# Substitutions in a nanobody against a bacterial helix-turn-helix protein

The target is a bacterial DNA-binding helix-turn-helix protein.

Target sequence: MSQSIRRGETARLHGYAALFAALGDETRLSLVAKLSKGQPRSISQLTEGSKLSRQAVTKHLKVLENVGIVQSTYSGRENLFELDTKPFKDIREYLGFVSEQWDQALSRLKSFVDS

Starting nanobody, numbered sequentially along the chain: EVQLVESGGGLVQPGGSLRLSCAASGFVFILFDMYWVRQAPGKGLEWVSEIQRLSGTPKYPDSVKGRFTISRDNAKNTLYLQMNSLRPEDTAVYYCAKGGRRRRGIFTLYRGQGTLVTVSS

Modelled complex:
């Protein structure tokens, strides 16, 4: 099935760039890995075993939240974080689109050589 | 900080039209599904439209399908609801809402302050 990303939409590129920028950090990738196990976690739980302060972890979680990779809900006094998998589907679709463009370029070259 | 500011509400006669706007800030707008929800006097929240992130694909319940049109301008971080053929039962406070989550069967949205729409002769 062909990729459904519409060509010529500059705003969509801004969205993808923001997603990649949010994931382009070792600490944030580590937080995503911790959350990928499927259970909501508090700041304290996400900070356990880390050399980072709670404030630093909170800042990183906000970057992920701004692009929708994590979601938070207050439960009493605690803010619980969990992963949203939808942005990863968006990234996969974008990468599939880019890969399809490369395959089409190779197909055009093959057709030229074979003719 | 996430902010959603609705505008465009008012008094309109049955059969009339209104266009609601929602100015969004504090998050990367295009990456979130956006919603309009409404609350009639003495009733719970009713979901009246959704527009998907990135693709912009809209969804509507039967109660408003064909009469309401949701749209987004991702360059201006603005969500719209065009309401046509308004009926007295459309009277409600309309809220713009940012992407929901379902947790333990509960759907939670971050929403603005709302804008009142009154449909009356």
């Amino acid at each position: 099935m062909s990729q459904s990303i519409r060509r010529g939409e500059t705003a969509r590129l801004h969205g993808y760039a923001a997603l990649f920028a949010a994931l382009g950090d070792e600490t944030r990738l580590s937080l995503v890995a911790k959350l990928s196990k499927g259970q909501p976690r508090s700041i304290s739980q996400l900070t356990e075993g880390s050399k980072l302060s709670r404030q630093a972890v909170t800042k990183h979680l906000k970057v992920l939240e701004n692009v929708g990779i994590v979601q938070s809900t207050y439960s009493g006094r605690e803010n619980l974080f969990e992963l949203d998998t939808k942005p990863f589907k968006d990234i996969r679709e974008y990468l599939g689109f880019v890969s399809e463009q490369w395959d089409q370029a190779l197909s055009r070259l093959k057709s030229f050589v074979d003719s | 900080e996430v902010q959603l500011v609705e505008s465009g509400g008012g008094l309109v006669q049955p059969g009339g039209s209104l266009r609601l706007s929602c100015a969004a800030s504090g998050f990367v707008f295009i990456l979130f599904d956006m919603y309009w929800v409404r609350q009639a006097p003495g009733k719970g929240l009713e979901w009246v439209s959704e527009i998907q992130r990135l693709s912009g694909t809209p969804k509507y319940p039967d109660s408003v399908k064909g009469r309401f049109t949701i749209s987004r301008d991702n360059a201006k971080n603005t969500l719209y609801l065009q309401m046509n053929s308004l009926r007295p039962e459309d009277t409600a406070v309309y809220y713009c809402a940012k992407g929901g989550r379902r947790r333990r069967g509960i759907f939670t949205l971050y929403r603005g302050q709302g804008t009142l729409v009154t449909v009356s002769s």

Every structure and every effect on binding described here is a computational prediction, and none has been measured.

## R53Y

What happens when the binder's CDR2 arginine at position 53 becomes tyrosine?

Result: Computed binding goes down sharply. R53 forms a salt bridge with target D90 and a hydrogen bond to the backbone of target K86, despite that lysine's positive charge. The variant cannot be placed reliably on the target, plausibly because neutral tyrosine cannot keep the salt bridge.

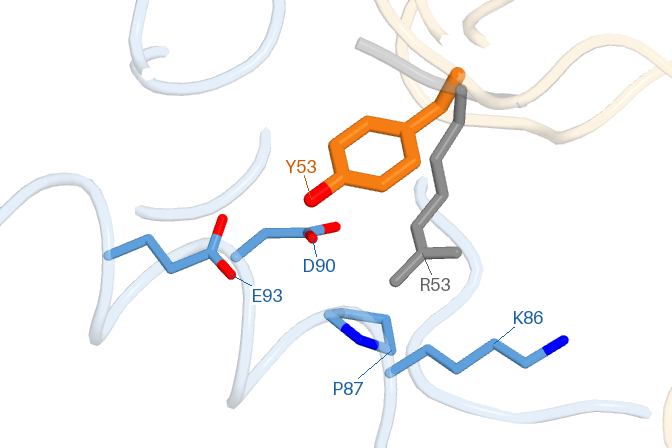
R53Y laid onto the earlier pose, with the old side chain in gray, the new one in orange and target residues, including K86 and D90, in blue. The close-ups each come from a single predicted structure, whose polar contacts are dashed; the description keeps to bonds found in a majority of the models.

## R101I

How does isoleucine compare with arginine at position 101 in CDR3?

Result: The substitution is predicted to strengthen binding. R101 rests against target Q71 alone, whereas I101 contacts Q71, E82 and D84, and its backbone hydrogen-bonds to Q71. Elsewhere, binder D33 and R53 lose their polar bonds to target K86, although R53 also escapes the like charge. The closer fit along the target's strands seems to outweigh those losses. This variant becomes the reference, the design on which subsequent variants are built and judged.

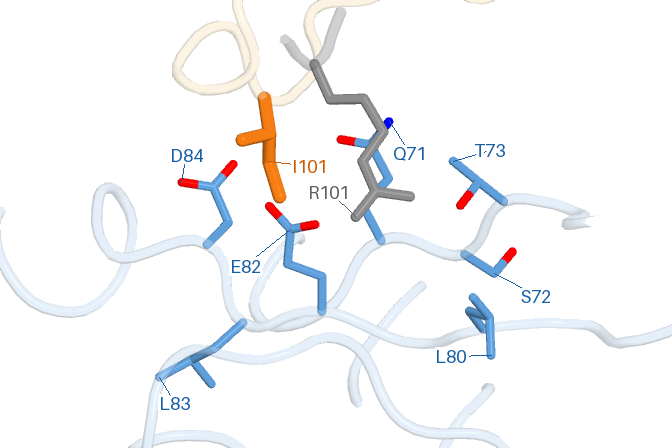
R101I beside target Q71, E82 and D84.

## I30H

What does histidine do in place of the CDR1 isoleucine?

Result: This variant is expected to be a much weaker binder. I30 lies against A11 and R12 on a target helix, and with histidine no dependable pose emerges. A polar ring may fit poorly where a branched hydrocarbon sat.

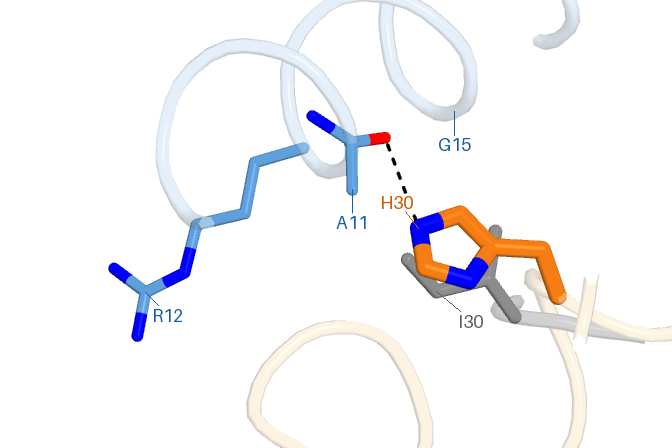
I30H near target A11, R12 and G15.

## L31N

Next along CDR1, what if leucine becomes the similarly sized but polar asparagine?

Result: Computed binding is essentially unchanged, and the reference keeps leucine. L31 touches target G15, L19 and V67. N31 stays against G15 and hydrogen-bonds to the V67 backbone, but leaves L19, while binder I30 loses contact with target R12. The new bond may roughly repay the lost packing.

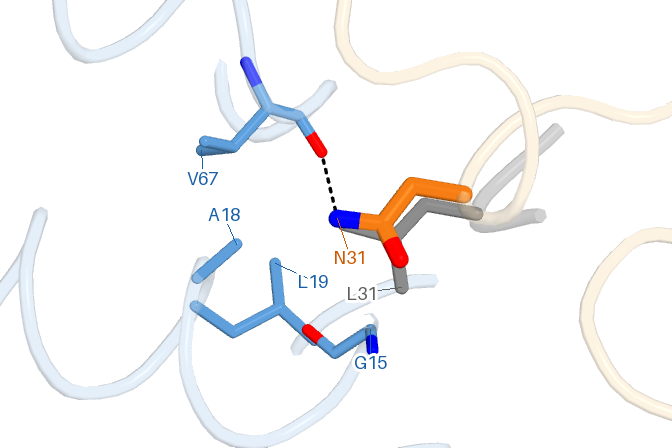
L31N among target G15, A18, L19 and V67.

## D33F

How does the binder respond to phenylalanine in place of its CDR1 aspartate?

Result: The change is predicted to impair binding severely. In the reference, D33 only grazes target K86, yet the variant has no reliable pose. So slight a contact does not explain so large an effect.

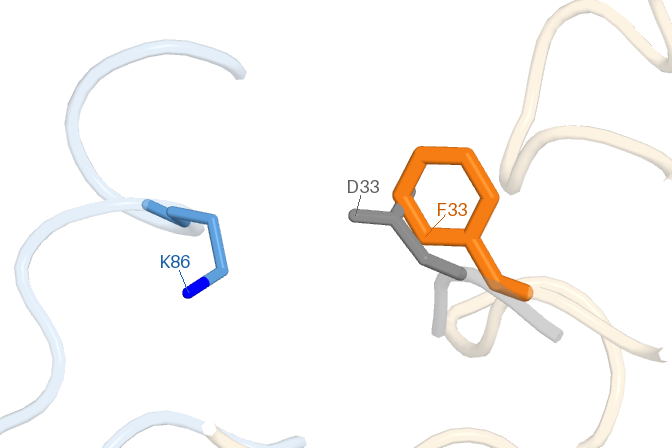
D33F next to target K86.

## I30Y

Back at position 30 in CDR1, how does tyrosine fare?

Result: Computed binding falls steeply. Where I30 nestles against target A11 and R12, tyrosine leaves the complex without a trustworthy arrangement. Both histidine and tyrosine now point to a site that prefers an aliphatic side chain to a polar ring.

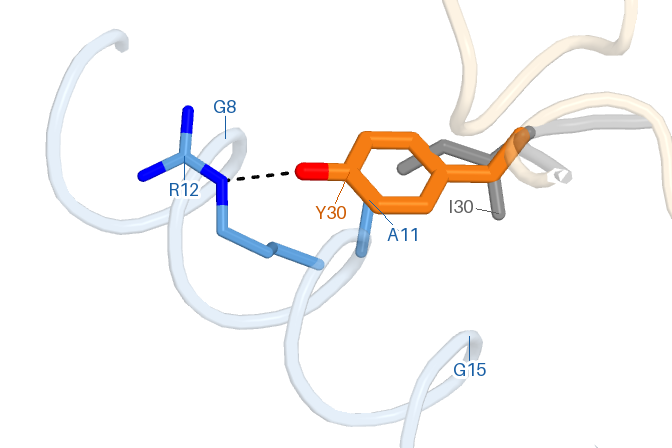
I30Y with target G8, A11, R12 and G15.

## R103A

What follows from trimming arginine 103 in CDR3 to alanine?

Result: The substitution is predicted to weaken binding. R103 makes a salt bridge with E82 on a target strand, which the short, uncharged alanine hardly reaches. Losing that charge pair is the likely cost.

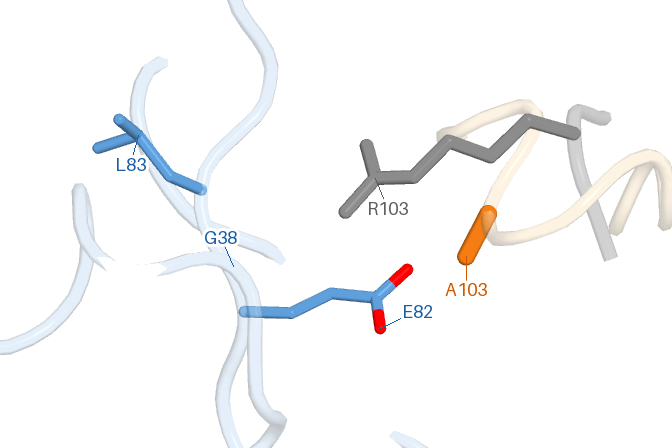
R103A near target E82 and L83.

## R53S

What if position 53 in CDR2 carries a small, polar serine?

Result: A far weaker binder is expected. The reference's R53 lies against target K86 and D90 and pairs with the charge of D90. Serine has neither the reach nor the charge for this, which may be why its variant finds no convincing pose.

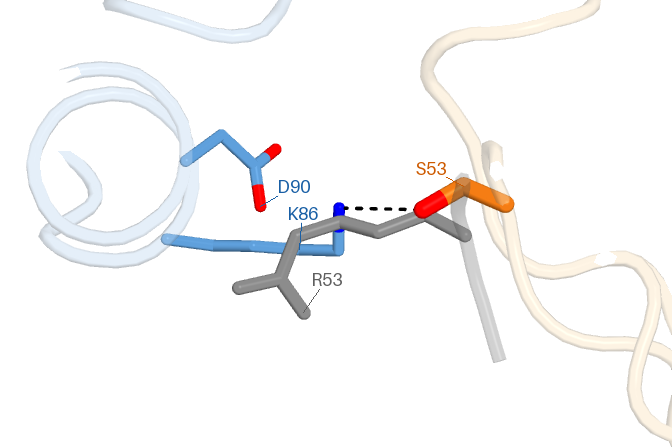
R53S beside target K86 and D90.

## F27R

What is the effect of exchanging phenylalanine 27 in CDR1 for arginine?

Result: Computed binding goes down. F27 just brushes target N66, while R27 contacts E65 and N66 and forms a salt bridge with E65. These gains do not account for the outcome. Perhaps phenylalanine helps to shape the binder's own loop.

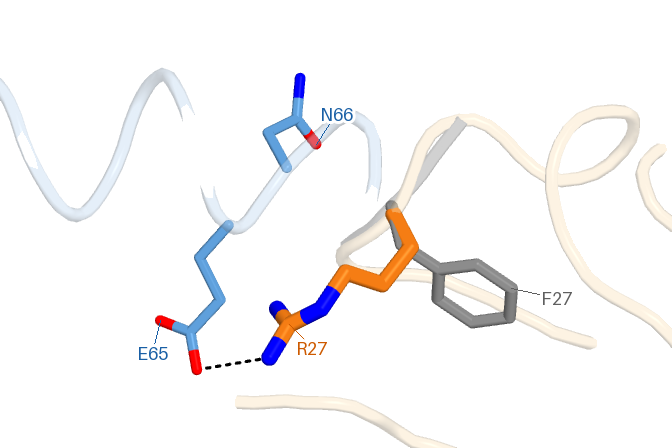
F27R alongside target E65 and N66.

## R53Y with I101 present

How does tyrosine at CDR2 position 53 behave now that the reference carries R101I?

Result: It is predicted to impair binding here too. The binder adopts a different pose, in which Y53 leans on target R92 in place of arginine's contacts with K86 and D90. Together with the serine variant, this suggests that the salt bridge to D90 helps set the binder's orientation.

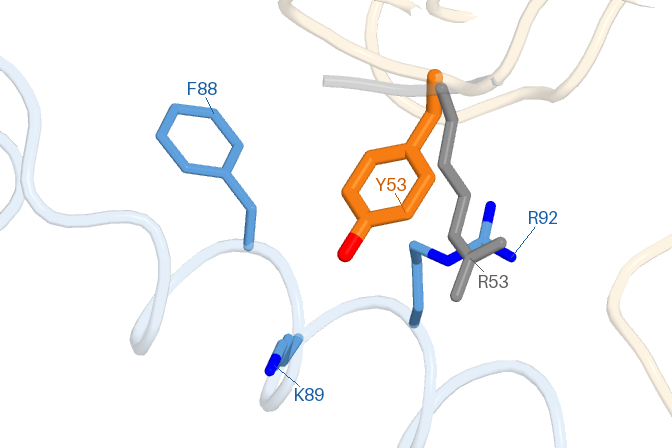
R53Y near target F88, K89 and R92, with the old binder laid onto the new pose.

## L54Q

What does glutamine do in place of the neighboring CDR2 leucine?

Result: The variant is expected to be a weaker binder. L54 fits against target R12, Y16 and D90. Q54 trades this packing for a hydrogen bond to Y16, and binder R53 regains its bond to the target's K86 backbone. Nonpolar coverage of this patch appears to be worth more than the added hydrogen bonds.

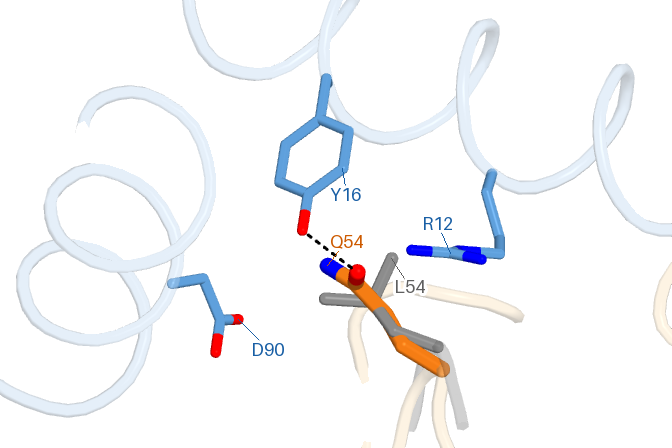
L54Q among target R12, Y16 and D90.

## R102E

What happens when the charge at CDR3 position 102 is reversed?

Result: Computed binding goes up, and R102E joins R101I in the reference. R102 has no consistent contact with the target. E102 lightly touches target K86, and binder R104 gains a contact with target T73. An acid may sit more comfortably near the lysine and ease repulsion within an arginine-rich loop, although E102 forms no salt bridge with the target.

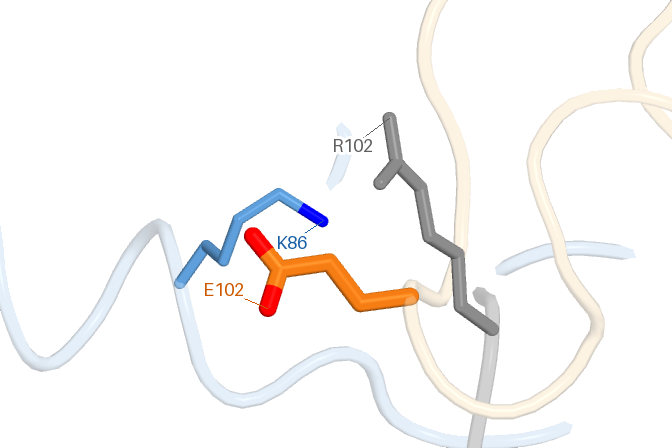
R102E near target K86.

## Q52K

What comes of replacing the CDR2 glutamine with a positively charged lysine?

Result: Predicted binding stays about level, so the substitution is not carried forward. Neither Q52 nor K52 makes lasting contact with the target, which probably leaves the added charge without a partner there.

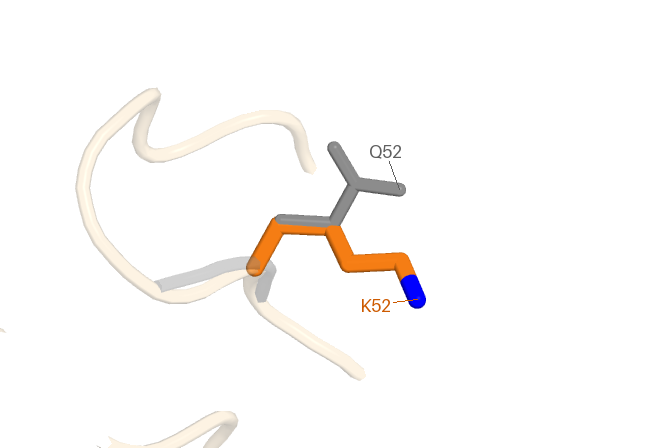
Q52K, with no target residue close enough to be drawn.

## I101S

How does serine compare with the isoleucine now at CDR3 position 101?

Result: Serine is predicted to weaken binding. S101 still touches target Q71 and D84, but lacks isoleucine's contact with E82 and its backbone hydrogen bond to Q71. Arginine lacked both as well, so a medium-sized, branched side chain may be what seats the backbone here.

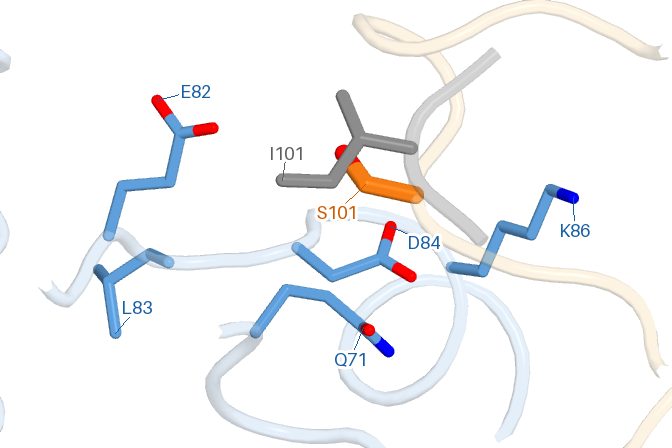
I101S beside target Q71, E82 and D84.

## F32Q

What if the aromatic ring at CDR1 position 32 gives way to glutamine?

Result: The variant is expected to bind much more weakly. F32 covers target N66, V67 and G68, where a helix runs into a loop, while Q32 only skims V67 and G68. Binder R53 recovers its hydrogen bond to the target's K86 backbone, but binder I101 loses its bond to target Q71 and binder R104 leaves target T73. The ring thus seems to steady contacts beyond its own.

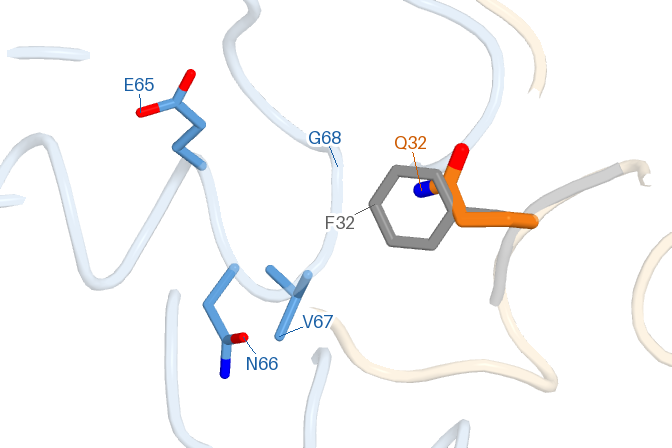
F32Q with target N66, V67 and G68.

## L31F

How does a larger hydrophobic residue, phenylalanine, fare at CDR1 position 31?

Result: Computed binding drops a long way. Leucine fits against target G15, L19 and V67, but the phenylalanine variant cannot be positioned with confidence. Since asparagine is tolerated, size and shape probably matter more here than hydrophobicity.

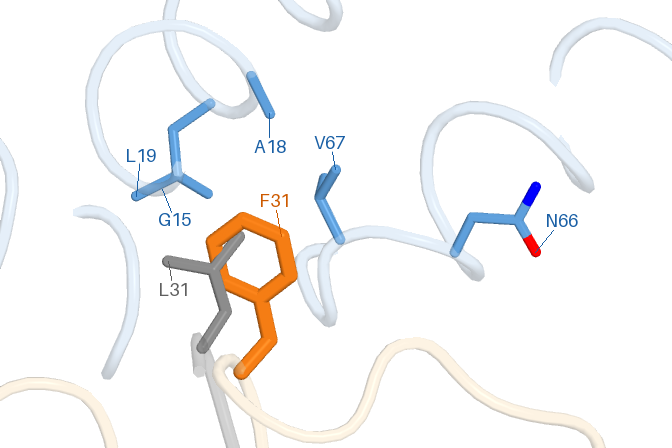
L31F among target G15, A18, L19 and V67.

## F107P

What does proline do in place of the CDR3 phenylalanine?

Result: The substitution is predicted to improve binding and enters the reference. Neither residue at 107 keeps a contact with the target. However, binder T108 gains a hydrogen bond to target Q71, while binder R104 loses its contact with target T73 and its salt bridge with E82. Proline restricts the backbone, so the benefit may come indirectly from a reshaped loop.

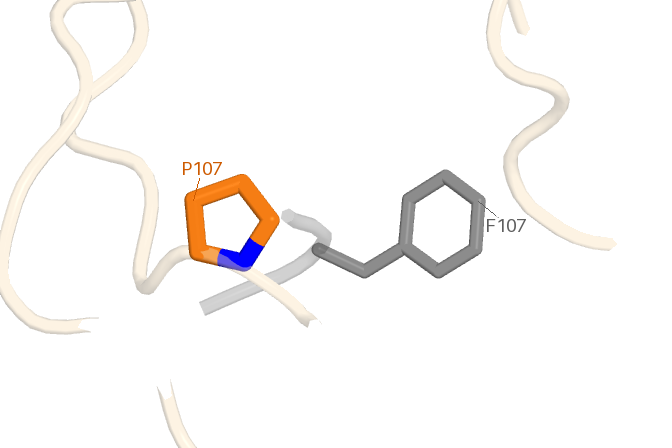
F107P, with the old binder laid onto the new pose and no target residue near enough to be drawn.

## F32R

Returning to CDR1 position 32, what is the effect of arginine?

Result: This variant is expected to be a weaker binder. R32 touches target G68, hydrogen-bonds to its backbone and forms a salt bridge with D84. It also gives up phenylalanine's packing against target N66 and V67 and brings a positive charge close to K86. As with glutamine, a polar side chain apparently cannot make up for the ring.

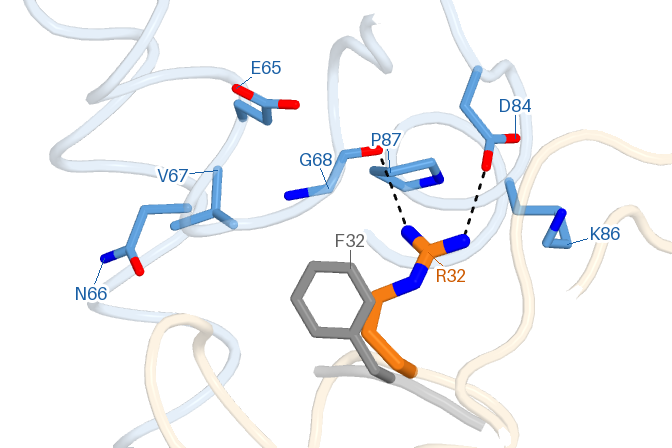
F32R near target N66, V67, G68, D84 and K86.

## The design with R101I/R102E/F107P

The best design overall carries R101I/R102E/F107P, all in CDR3. It is expected to be a much stronger binder than the starting nanobody, though its modelled interface is only moderately confident.

Final sequence: EVQLVESGGGLVQPGGSLRLSCAASGFVFILFDMYWVRQAPGKGLEWVSEIQRLSGTPKYPDSVKGRFTISRDNAKNTLYLQMNSLRPEDTAVYYCAKGGIERRGIPTLYRGQGTLVTVSS

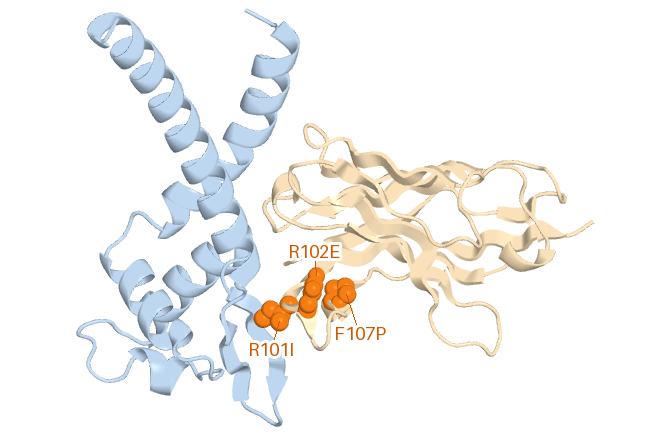
The final complex, with the target in pale blue, the binder in pale orange and the side chains of R101I/R102E/F107P as orange spheres.

## What this target wants from a binder

Against the target's helices, the predictions favor well-fitted, mostly nonpolar side chains. These are binder F32 over target N66 to G68, binder L54 against target R12 and Y16, and a leucine-sized residue at 31, where asparagine also serves. Binder V28 adds a backbone hydrogen bond to target N66. Isoleucine is preferred at 30, although it is not among the final model's main contacts.

For the target's acids, the predictions favor arginine at binder positions 53 and 103, paired with D90 and E82 respectively. Along the strands they favor isoleucine at 101, supported by glutamate at 102 and proline at 107. In that CDR3 loop, T108 and the I101 backbone hydrogen-bond to target Q71, and the G100 backbone to target K86.

The predictions argue against rings at binder positions 30, 31 and 33, polar replacements for F32 or L54, serine at 101, and removing R53 or R103. They also caution against judging a substitution by a new bond alone: F27R, L54Q and F32R each add a salt bridge or hydrogen bond, and each lowers computed binding.